The surface this antibody Fv covers on its target, a Cupin 2 conserved barrel domain protein from Pseudomonadota, spans several β-strands, neighbouring loops and an N-terminal helix. All structures and binding effects here are computed, and would need confirming by experiment.

Target sequence: MHRDEFLAALSSEGFNEVVTVTREPNVALDLHAHPFEAKALILEGNLTIRTGRTDDDARTYSAGDVFHLAANIEHSEQYGPEGVSYLVGRK

Starting binder: VH: EVQLVESGGGLVQPGGSLRLSCAASGLIVSKKIMSWVRQAPGKGLEWVSVFYPNGDTYNADSVKGRFTISRDNSKNTLYLQMNSLRAEDTAVYYCAREIAAIGMQVWGQGTTVTVSS VL: DIQMTQSPSSLSASVGDRVTITCRASQSIGDNLNWYQQKPGKAPKLLIYAASKLKSGVPSRFSGSGSGTDFTLTISSLQPEDFAIYYCQEDTYISDVLTFGPGTKVDIK

Modelled complex:
């Protein structure tokens, strides 16, 4: 997805704040949940999101990919060997 | 150690063309946000062009339609093709490794372009 | 596009002085603000990112503050090697372009 298409989608879906995030290489976040919905476009690098059940629920997102997490969904995160940078809306 | 080395600058007449090169070591150009920034003599820094890992490119309005950023992944090299050059394009051109929300962490030494009759 | 301004455009100060440089964005950019130092004949060097975070190896006399539209770079005790031009830069990625401020020249008396 192109960056301007993504920003337009965030606006139309009511995401009030957009921030840019960069994460360190090879770091992992253990199972957790957020009280907010998150939608992100990967700018650089990759990350893997697991929804807290099995490896079959894991998905890897790379530059140009979009991930979307509903509020309160348990998940873990693994950042790739070059880290990850993404543009994220939260609501 | 990450290093960026620009080359291809020189003296060129208005309306002419040049291609700048930025050879990278210590990073893989195709996986990184890479940009060109220029500085005219005695002036400030001006962002010129960027290449995203997903293939998207963006240019400043001042160079849109005249400059094209590209890369050759087999040579790990970023390029800036500059066409229809004008006197106001006279500057030092820097290649930079750009990290979103963390800034331009690595810069080359710069290559000088002079557009003059 | 986001417009960036800096104040003052230039200043002269003595070794040991506290120096303050300001940067203003035309719209809120959160903390997506970087500061660079450029010495004559050299490429710019990142000093501060995310408004207030010091890049590794940068002397602790440099500090940054602010959020939203107004930002400040402070040199707590000016040293002879701090003669340079200082640029702010937004990196929000919400527009197609990234914007530098016009720069502030710091001369040592």

Binder residues are marked HC (heavy chain) or LC (light chain) and numbered sequentially along each chain; unmarked residues are the target's. The strands offer Val18, Val19, Thr20, Thr22, Leu43 and Glu44, while His2, Arg3 and Asp4 form a polar patch at the start of the helix. Each candidate is built on, and compared with, the best design so far, called the template.

## Candidate 1: HC 101

The HC alanine 101 to threonine variant is predicted to bind more strongly. In CDR-H3, the alanine only rests against Thr20. Threonine keeps that contact and adds a hydrogen bond to Thr22, which plausibly outweighs the loss of contact between HC Ile99 and Thr22. This becomes the template.

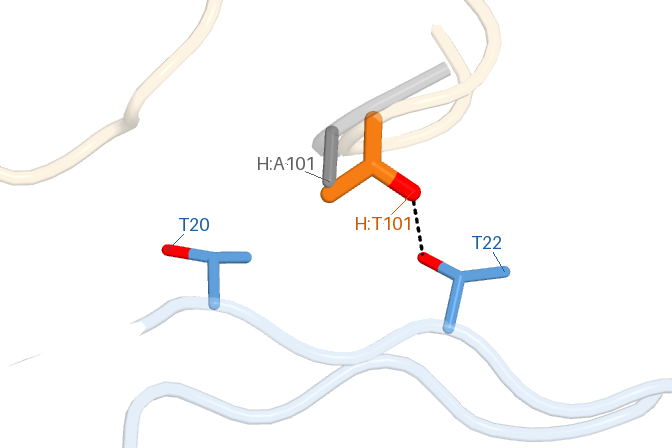
HC alanine 101 to threonine beside Thr20 and Thr22, with the old side chain gray, the new one orange and target residues blue. Here and below, any dashes link polar atoms that lie close in one sampled model; a bond that most other predictions lack is treated as absent in the text.

## Candidate 2: LC 93

With LC tyrosine 93 to phenylalanine, the binder's predicted hold is stronger. Either ring in CDR-L3 lies against Thr20, with a backbone hydrogen bond to Arg3, so the local contacts do not explain the gain. Elsewhere, HC Tyr58 gains a hydrogen bond to Arg3 and LC Ile94 reaches Val19. The mutation is kept.

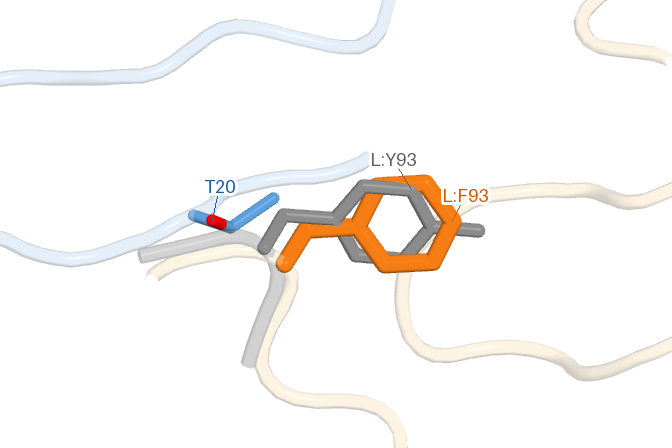
LC tyrosine 93 to phenylalanine beside Thr20.

## Candidate 3: HC 100

Changing HC alanine 100 to valine makes predicted binding weaker. This CDR-H3 residue keeps its backbone hydrogen bond to Thr22 and now touches Thr20 and Ser85. However, HC Pro53 leaves Leu43 and HC Tyr58 leaves Asp4, suggesting that the extra bulk disturbs the fit elsewhere. Alanine stays.

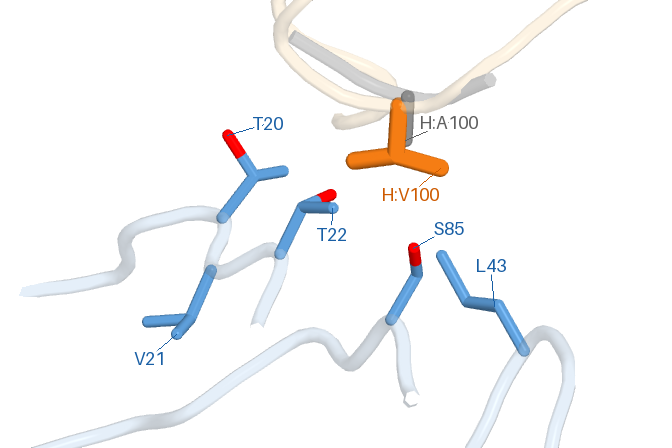
HC alanine 100 to valine among Thr20, Thr22, Leu43 and Ser85.

## Candidate 4: HC 101, LC 30 and LC 94

With HC threonine 101 to alanine, LC glycine 30 to tyrosine and LC isoleucine 94 to threonine, the modelled grip is far looser than before. LC Tyr30 gives CDR-L1 new contacts with Glu17 and Val19. But HC 101 loses its hydrogen bond to Thr22, and LC 94 in CDR-L3 keeps Val18 while losing Val19 and its backbone bond to Arg3. This candidate cannot separate the effects, and is set aside.

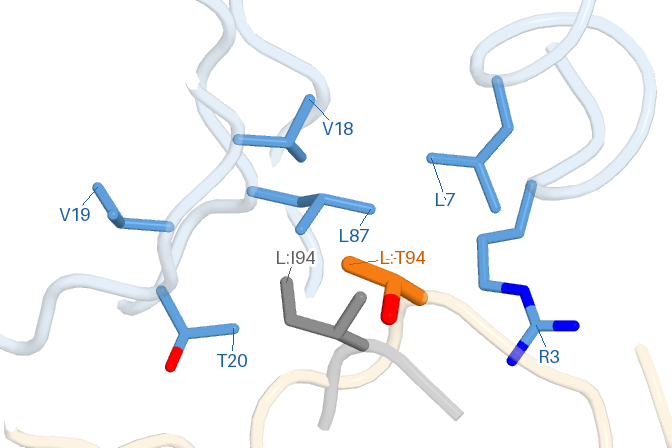
LC isoleucine 94 to threonine near Arg3, Val18 and Val19.

## Candidate 5: HC 101

The binder bearing HC threonine 101 to alanine alone is predicted to stick far worse than the template. Contact with Thr20 survives, but the hydrogen bond to Thr22 goes, as do bonds from CDR-H2 to Met1 and Arg3. The hydroxyl appears to help seat the wider interface, and its loss could suffice to explain the previous result. Threonine stays.

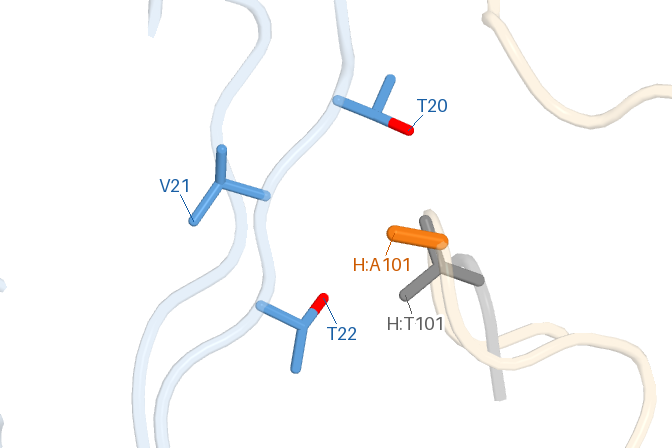
HC threonine 101 to alanine beside Thr20, Val21 and Thr22.

## Candidate 6: HC 102

The HC isoleucine 102 to serine variant is expected to bind less strongly. Isoleucine in CDR-H3 leans on Thr22, which the short, polar serine hardly reaches, and CDR-L3 also loses contacts with Val19 and Thr20. A larger nonpolar side chain seems to suit this spot, and the template stands.

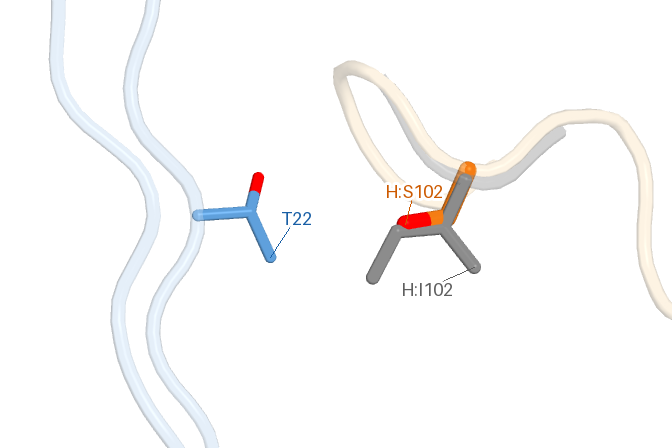
HC isoleucine 102 to serine beside Thr22.

## Candidate 7: HC 52, HC 102 and LC 94

With HC tyrosine 52 to isoleucine, HC isoleucine 102 to leucine and LC isoleucine 94 to tyrosine, the computed hold is stronger. HC 52 in CDR-H2 still meets Leu43, and HC 102 still meets Thr22. LC Tyr94 gives up a backbone bond to Arg3 but extends across Val18 and Val19 to Leu87, while LC Phe93 trades Thr20 for Leu43. Better coverage of these hydrophobic residues may explain the gain, though no single mutation can be credited. All three enter the template.

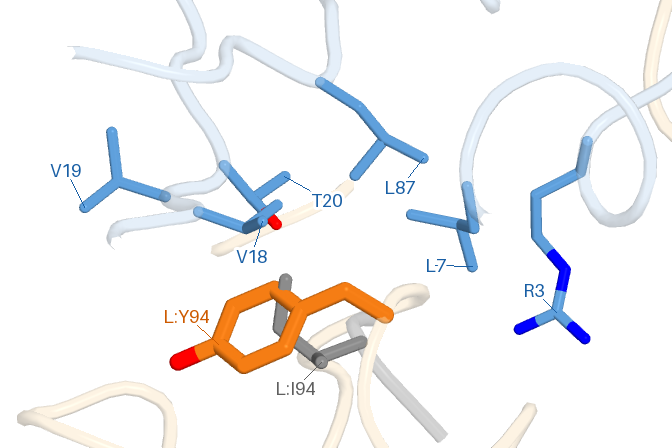
LC isoleucine 94 to tyrosine near Arg3, Val18, Val19 and Leu87.

## Candidate 8: HC 52, HC 56 and HC 100

Combining HC isoleucine 52 to valine, HC aspartate 56 to glutamine and HC alanine 100 to histidine makes predicted binding far weaker. In the template, these positions engage Leu43, the His2 and Arg3 patch, and Thr22 respectively. The variant has no reliable modelled placement, so crowding by histidine is only one possible cause. None is kept.

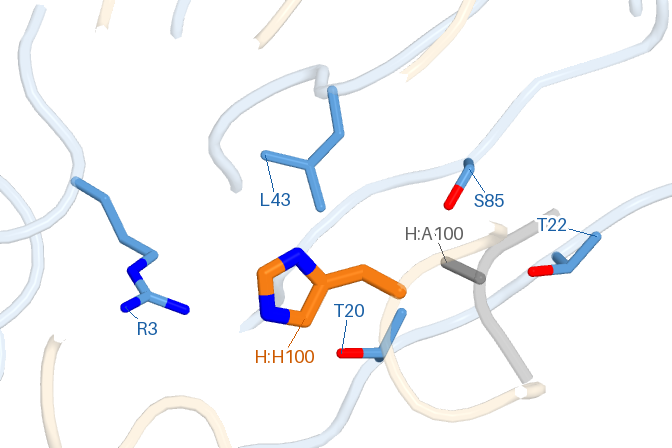
HC alanine 100 to histidine near Thr20, Thr22, Leu43 and Ser85.

## Candidate 9: HC 33, HC 58 and LC 94

With HC isoleucine 33 to lysine, HC tyrosine 58 to tryptophan and LC tyrosine 94 to valine, the expected grip is much looser. The originals contact Glu44 from CDR-H1, Arg3 from CDR-H2, and the hydrophobic strand residues from CDR-L3. Lysine might seem a natural partner for Glu44, but the complex is too uncertain to show new contacts or assign blame. The template is unchanged.

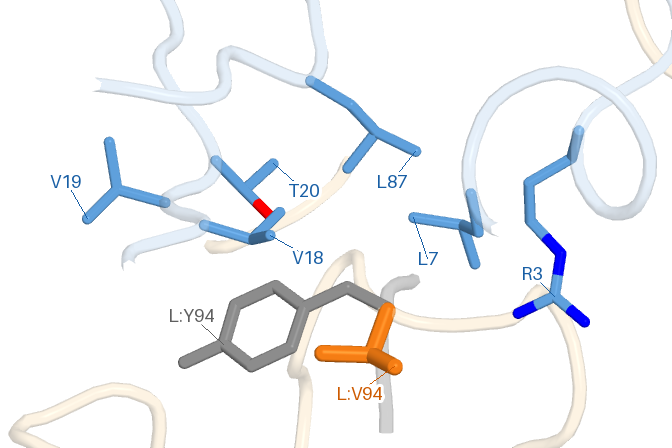
LC tyrosine 94 to valine near Val18, Val19 and Leu87, with the variant laid onto the template's pose.

## Candidate 10: HC 56

The binder bearing HC aspartate 56 to phenylalanine is predicted to stick far worse than the template. Aspartate in CDR-H2 hydrogen-bonds to His2 and the backbone of Arg3. The ring touches Met1, His2 and Gly64 but makes neither bond, and HC Tyr58 loses its own bond to Arg3. Nonpolar contact seems a poor substitute here, so aspartate stays.

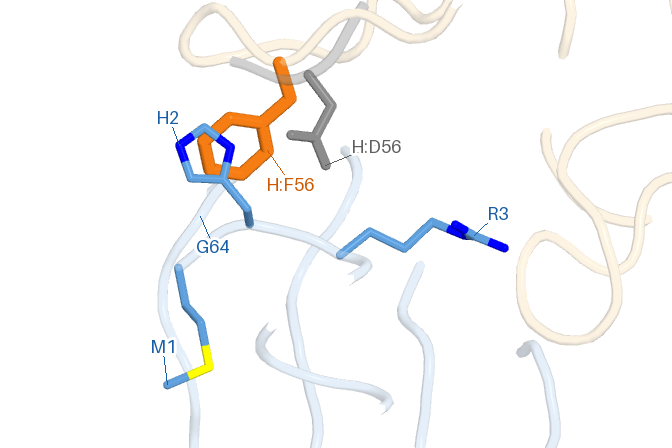
HC aspartate 56 to phenylalanine among Met1, His2, Arg3 and Gly64.

## Candidate 11: HC 58

The HC tyrosine 58 to arginine variant is predicted to bind far less strongly. Tyrosine lies against Arg3 and hydrogen-bonds to it, whereas arginine brings a like charge close, which presumably repels. LC Asp96 gains a salt bridge to Arg3 but also nears the negative Asp4, and LC Tyr94 loses Val19 and Leu87. The mutation is dropped.

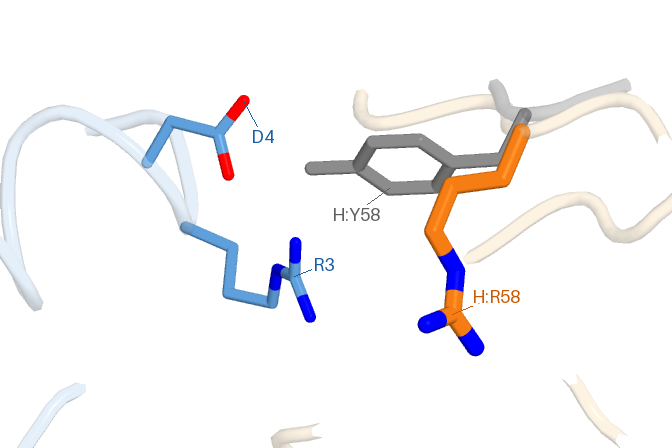
HC tyrosine 58 to arginine beside Arg3 and Asp4.

## Candidate 12: HC 100

With HC alanine 100 to glutamine, the predicted hold is far weaker. Alanine bonds to Thr22 through its backbone, while the variant cannot be placed with confidence. Together with the valine result, this suggests little room for a larger side chain where the main chain approaches the strand. Alanine remains.

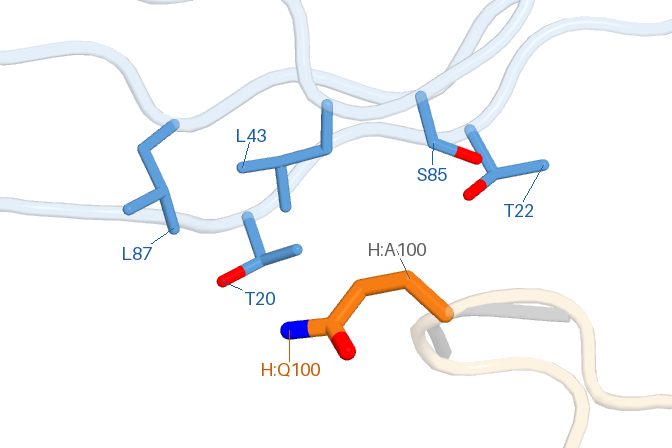
HC alanine 100 to glutamine near Thr20, Thr22 and Ser85, with the variant laid onto the template's pose.

## Candidate 13: LC 93

Changing LC phenylalanine 93 to glutamine makes computed binding much weaker. Contact with Leu43 and the backbone bond to Arg3 give way to a glancing touch on Thr20. The binder shifts, and LC Thr92 loses its backbone bond to Thr20. The ring probably helps position CDR-L3 in a way that flexible, polar glutamine cannot, and it is retained.

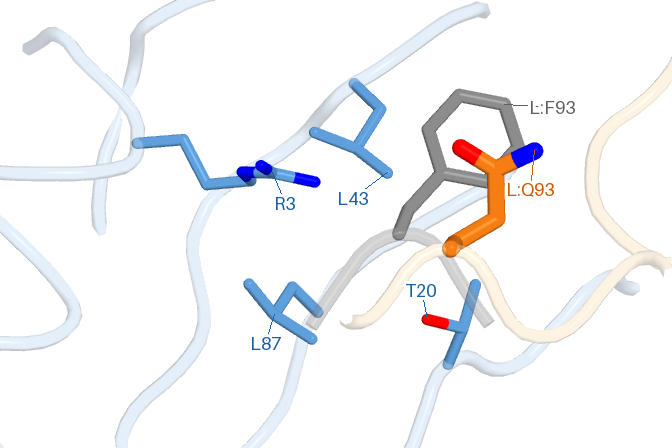
LC phenylalanine 93 to glutamine near Arg3, Thr20 and Leu43.

## Candidate 14: HC 58

The modelled grip of the HC tyrosine 58 to lysine variant is looser than before. Lysine abandons Arg3 for a salt bridge with Asp4, and HC Asp56 forms one with Arg3. This pairing may explain why lysine costs less than arginine, but exposed salt bridges apparently do not replace the tyrosine's contacts. Tyrosine stays.

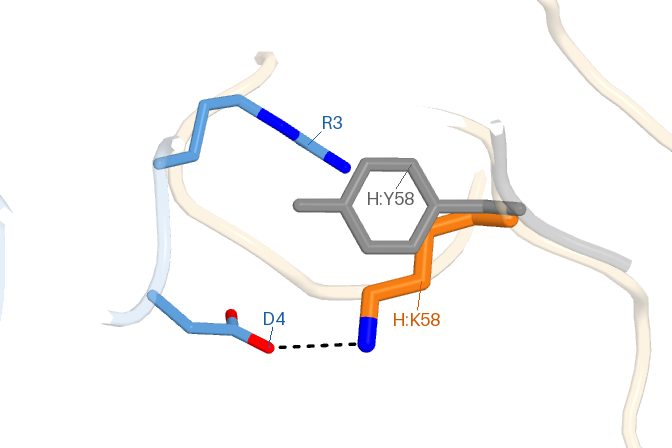
HC tyrosine 58 to lysine beside Arg3 and Asp4.

## Candidate 15: HC 101

The binder bearing HC threonine 101 to proline is expected to stick far worse than the template. The contacts with Thr20 and Thr22 vanish with nothing lasting in their place, and the binder moves on the target. Proline lacks the hydroxyl and restricts the backbone, and either could unseat CDR-H3. It is not adopted.

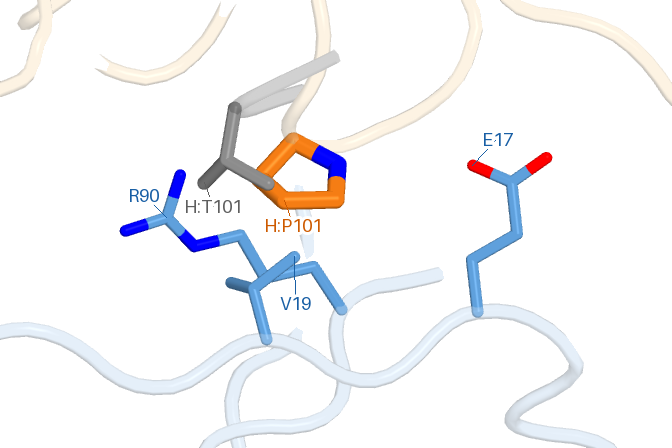
HC threonine 101 to proline with Glu17, Val19 and Arg90, the old binder laid onto the new pose.

## Candidate 16: HC 56

The HC aspartate 56 to leucine variant is predicted to bind far less strongly. Leucine is similar in shape and still touches His2, but loses the hydrogen bonds to His2 and Arg3, while HC Asn54 swaps Met1 for Ala63. As with phenylalanine, the missing polar group is the likely cause. Aspartate is kept.

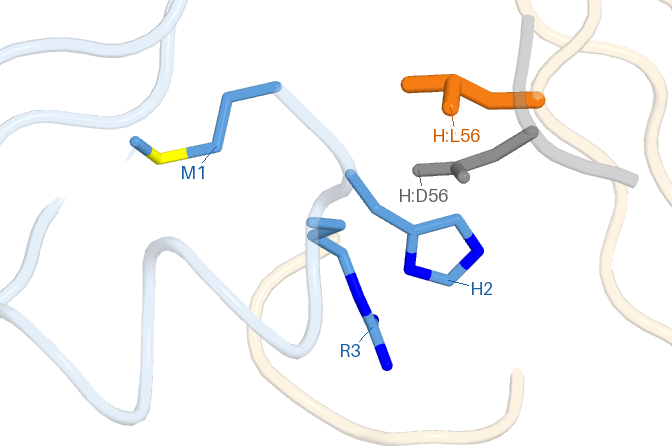
HC aspartate 56 to leucine beside Met1, His2 and Arg3.

## Candidate 17: HC 54, LC 92 and LC 94

With HC asparagine 54 to glycine, LC threonine 92 to proline and LC tyrosine 94 to threonine, the predicted hold is much weaker. Glycine removes a CDR-H2 hydrogen bond to the Met1 backbone, while proline preserves CDR-L3's backbone bond to Thr20. LC Thr94 reaches Val18 but no longer Val19 or Leu87. The losses cannot be ranked, and none of the mutations is kept.

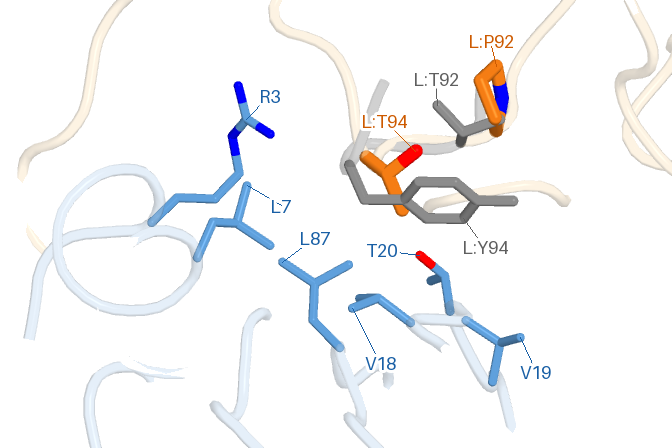
LC tyrosine 94 to threonine and LC threonine 92 to proline near Val18, Val19, Thr20 and Leu87.

## Candidate 18: HC 101, LC 93 and LC 94

Combining HC threonine 101 to isoleucine, LC phenylalanine 93 to tyrosine and LC tyrosine 94 to glycine makes predicted binding far weaker. No dependable complex emerges. The mutations remove the hydroxyl that bonds to Thr22, undo an earlier gain and strip the ring from Val18, Val19 and Leu87, so any could contribute. The template stands.

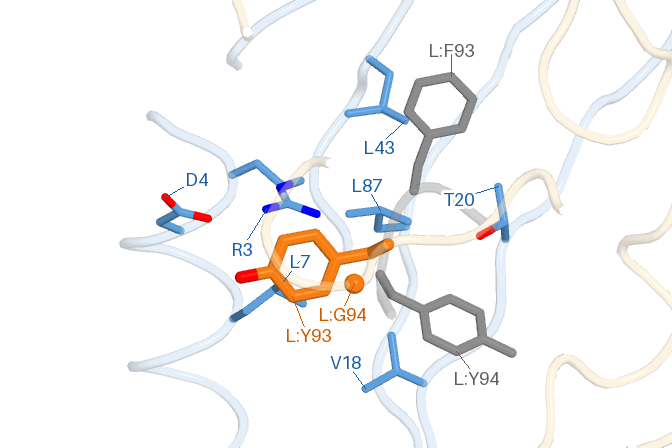
LC phenylalanine 93 to tyrosine and LC tyrosine 94 to glycine near Arg3, Val18, Leu43 and Leu87, with the variant laid onto the template's pose.

## The final design and its target

Candidate 7 is the best overall, with a confidently modelled interface and predicted binding far stronger than at the start. Its new residues are HC Ile52, HC Thr101, HC Leu102, LC Phe93 and LC Tyr94.

Final binder: VH: EVQLVESGGGLVQPGGSLRLSCAASGLIVSKKIMSWVRQAPGKGLEWVSVFIPNGDTYNADSVKGRFTISRDNSKNTLYLQMNSLRAEDTAVYYCAREIATLGMQVWGQGTTVTVSS VL: DIQMTQSPSSLSASVGDRVTITCRASQSIGDNLNWYQQKPGKAPKLLIYAASKLKSGVPSRFSGSGSGTDFTLTISSLQPEDFAIYYCQEDTFYSDVLTFGPGTKVDIK

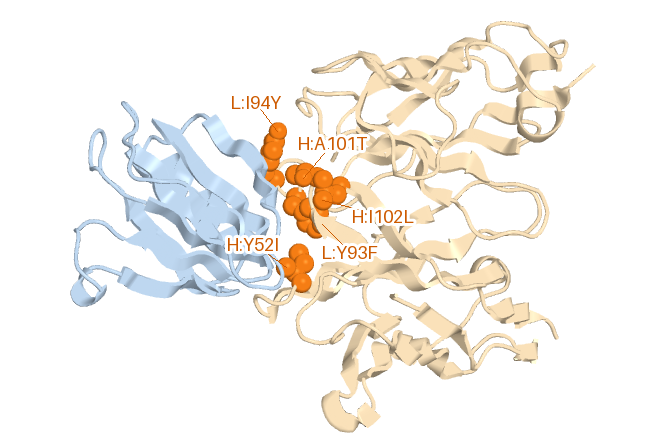
The whole final complex, with the target pale blue, the binder pale orange and the side chains that differ from the start as orange spheres.

Along Thr20 and Thr22, the predictions favor a small alanine at HC 100, a hydrogen-bonding threonine at HC 101 and a sizeable aliphatic residue at HC 102. Against Leu43 they favor phenylalanine at LC 93. Tyrosine at LC 94, covering Val18, Val19 and Leu87, and isoleucine at HC 52 also belong to the preferred design, though neither is tested alone.

At His2 and Arg3, they favor aspartate at HC 56 and tyrosine at HC 58. Salt bridges from HC Lys32 to Glu82 and HC Arg97 to Glu44 complete the modelled interface, but are never varied.

The predictions disfavor bulk at HC 100, alanine or proline at HC 101, serine at HC 102, nonpolar residues at HC 56, positive charge at HC 58 and loss of the ring at LC 93. On this surface, added contacts seem to help only when the existing hydrogen bonds and fit largely survive.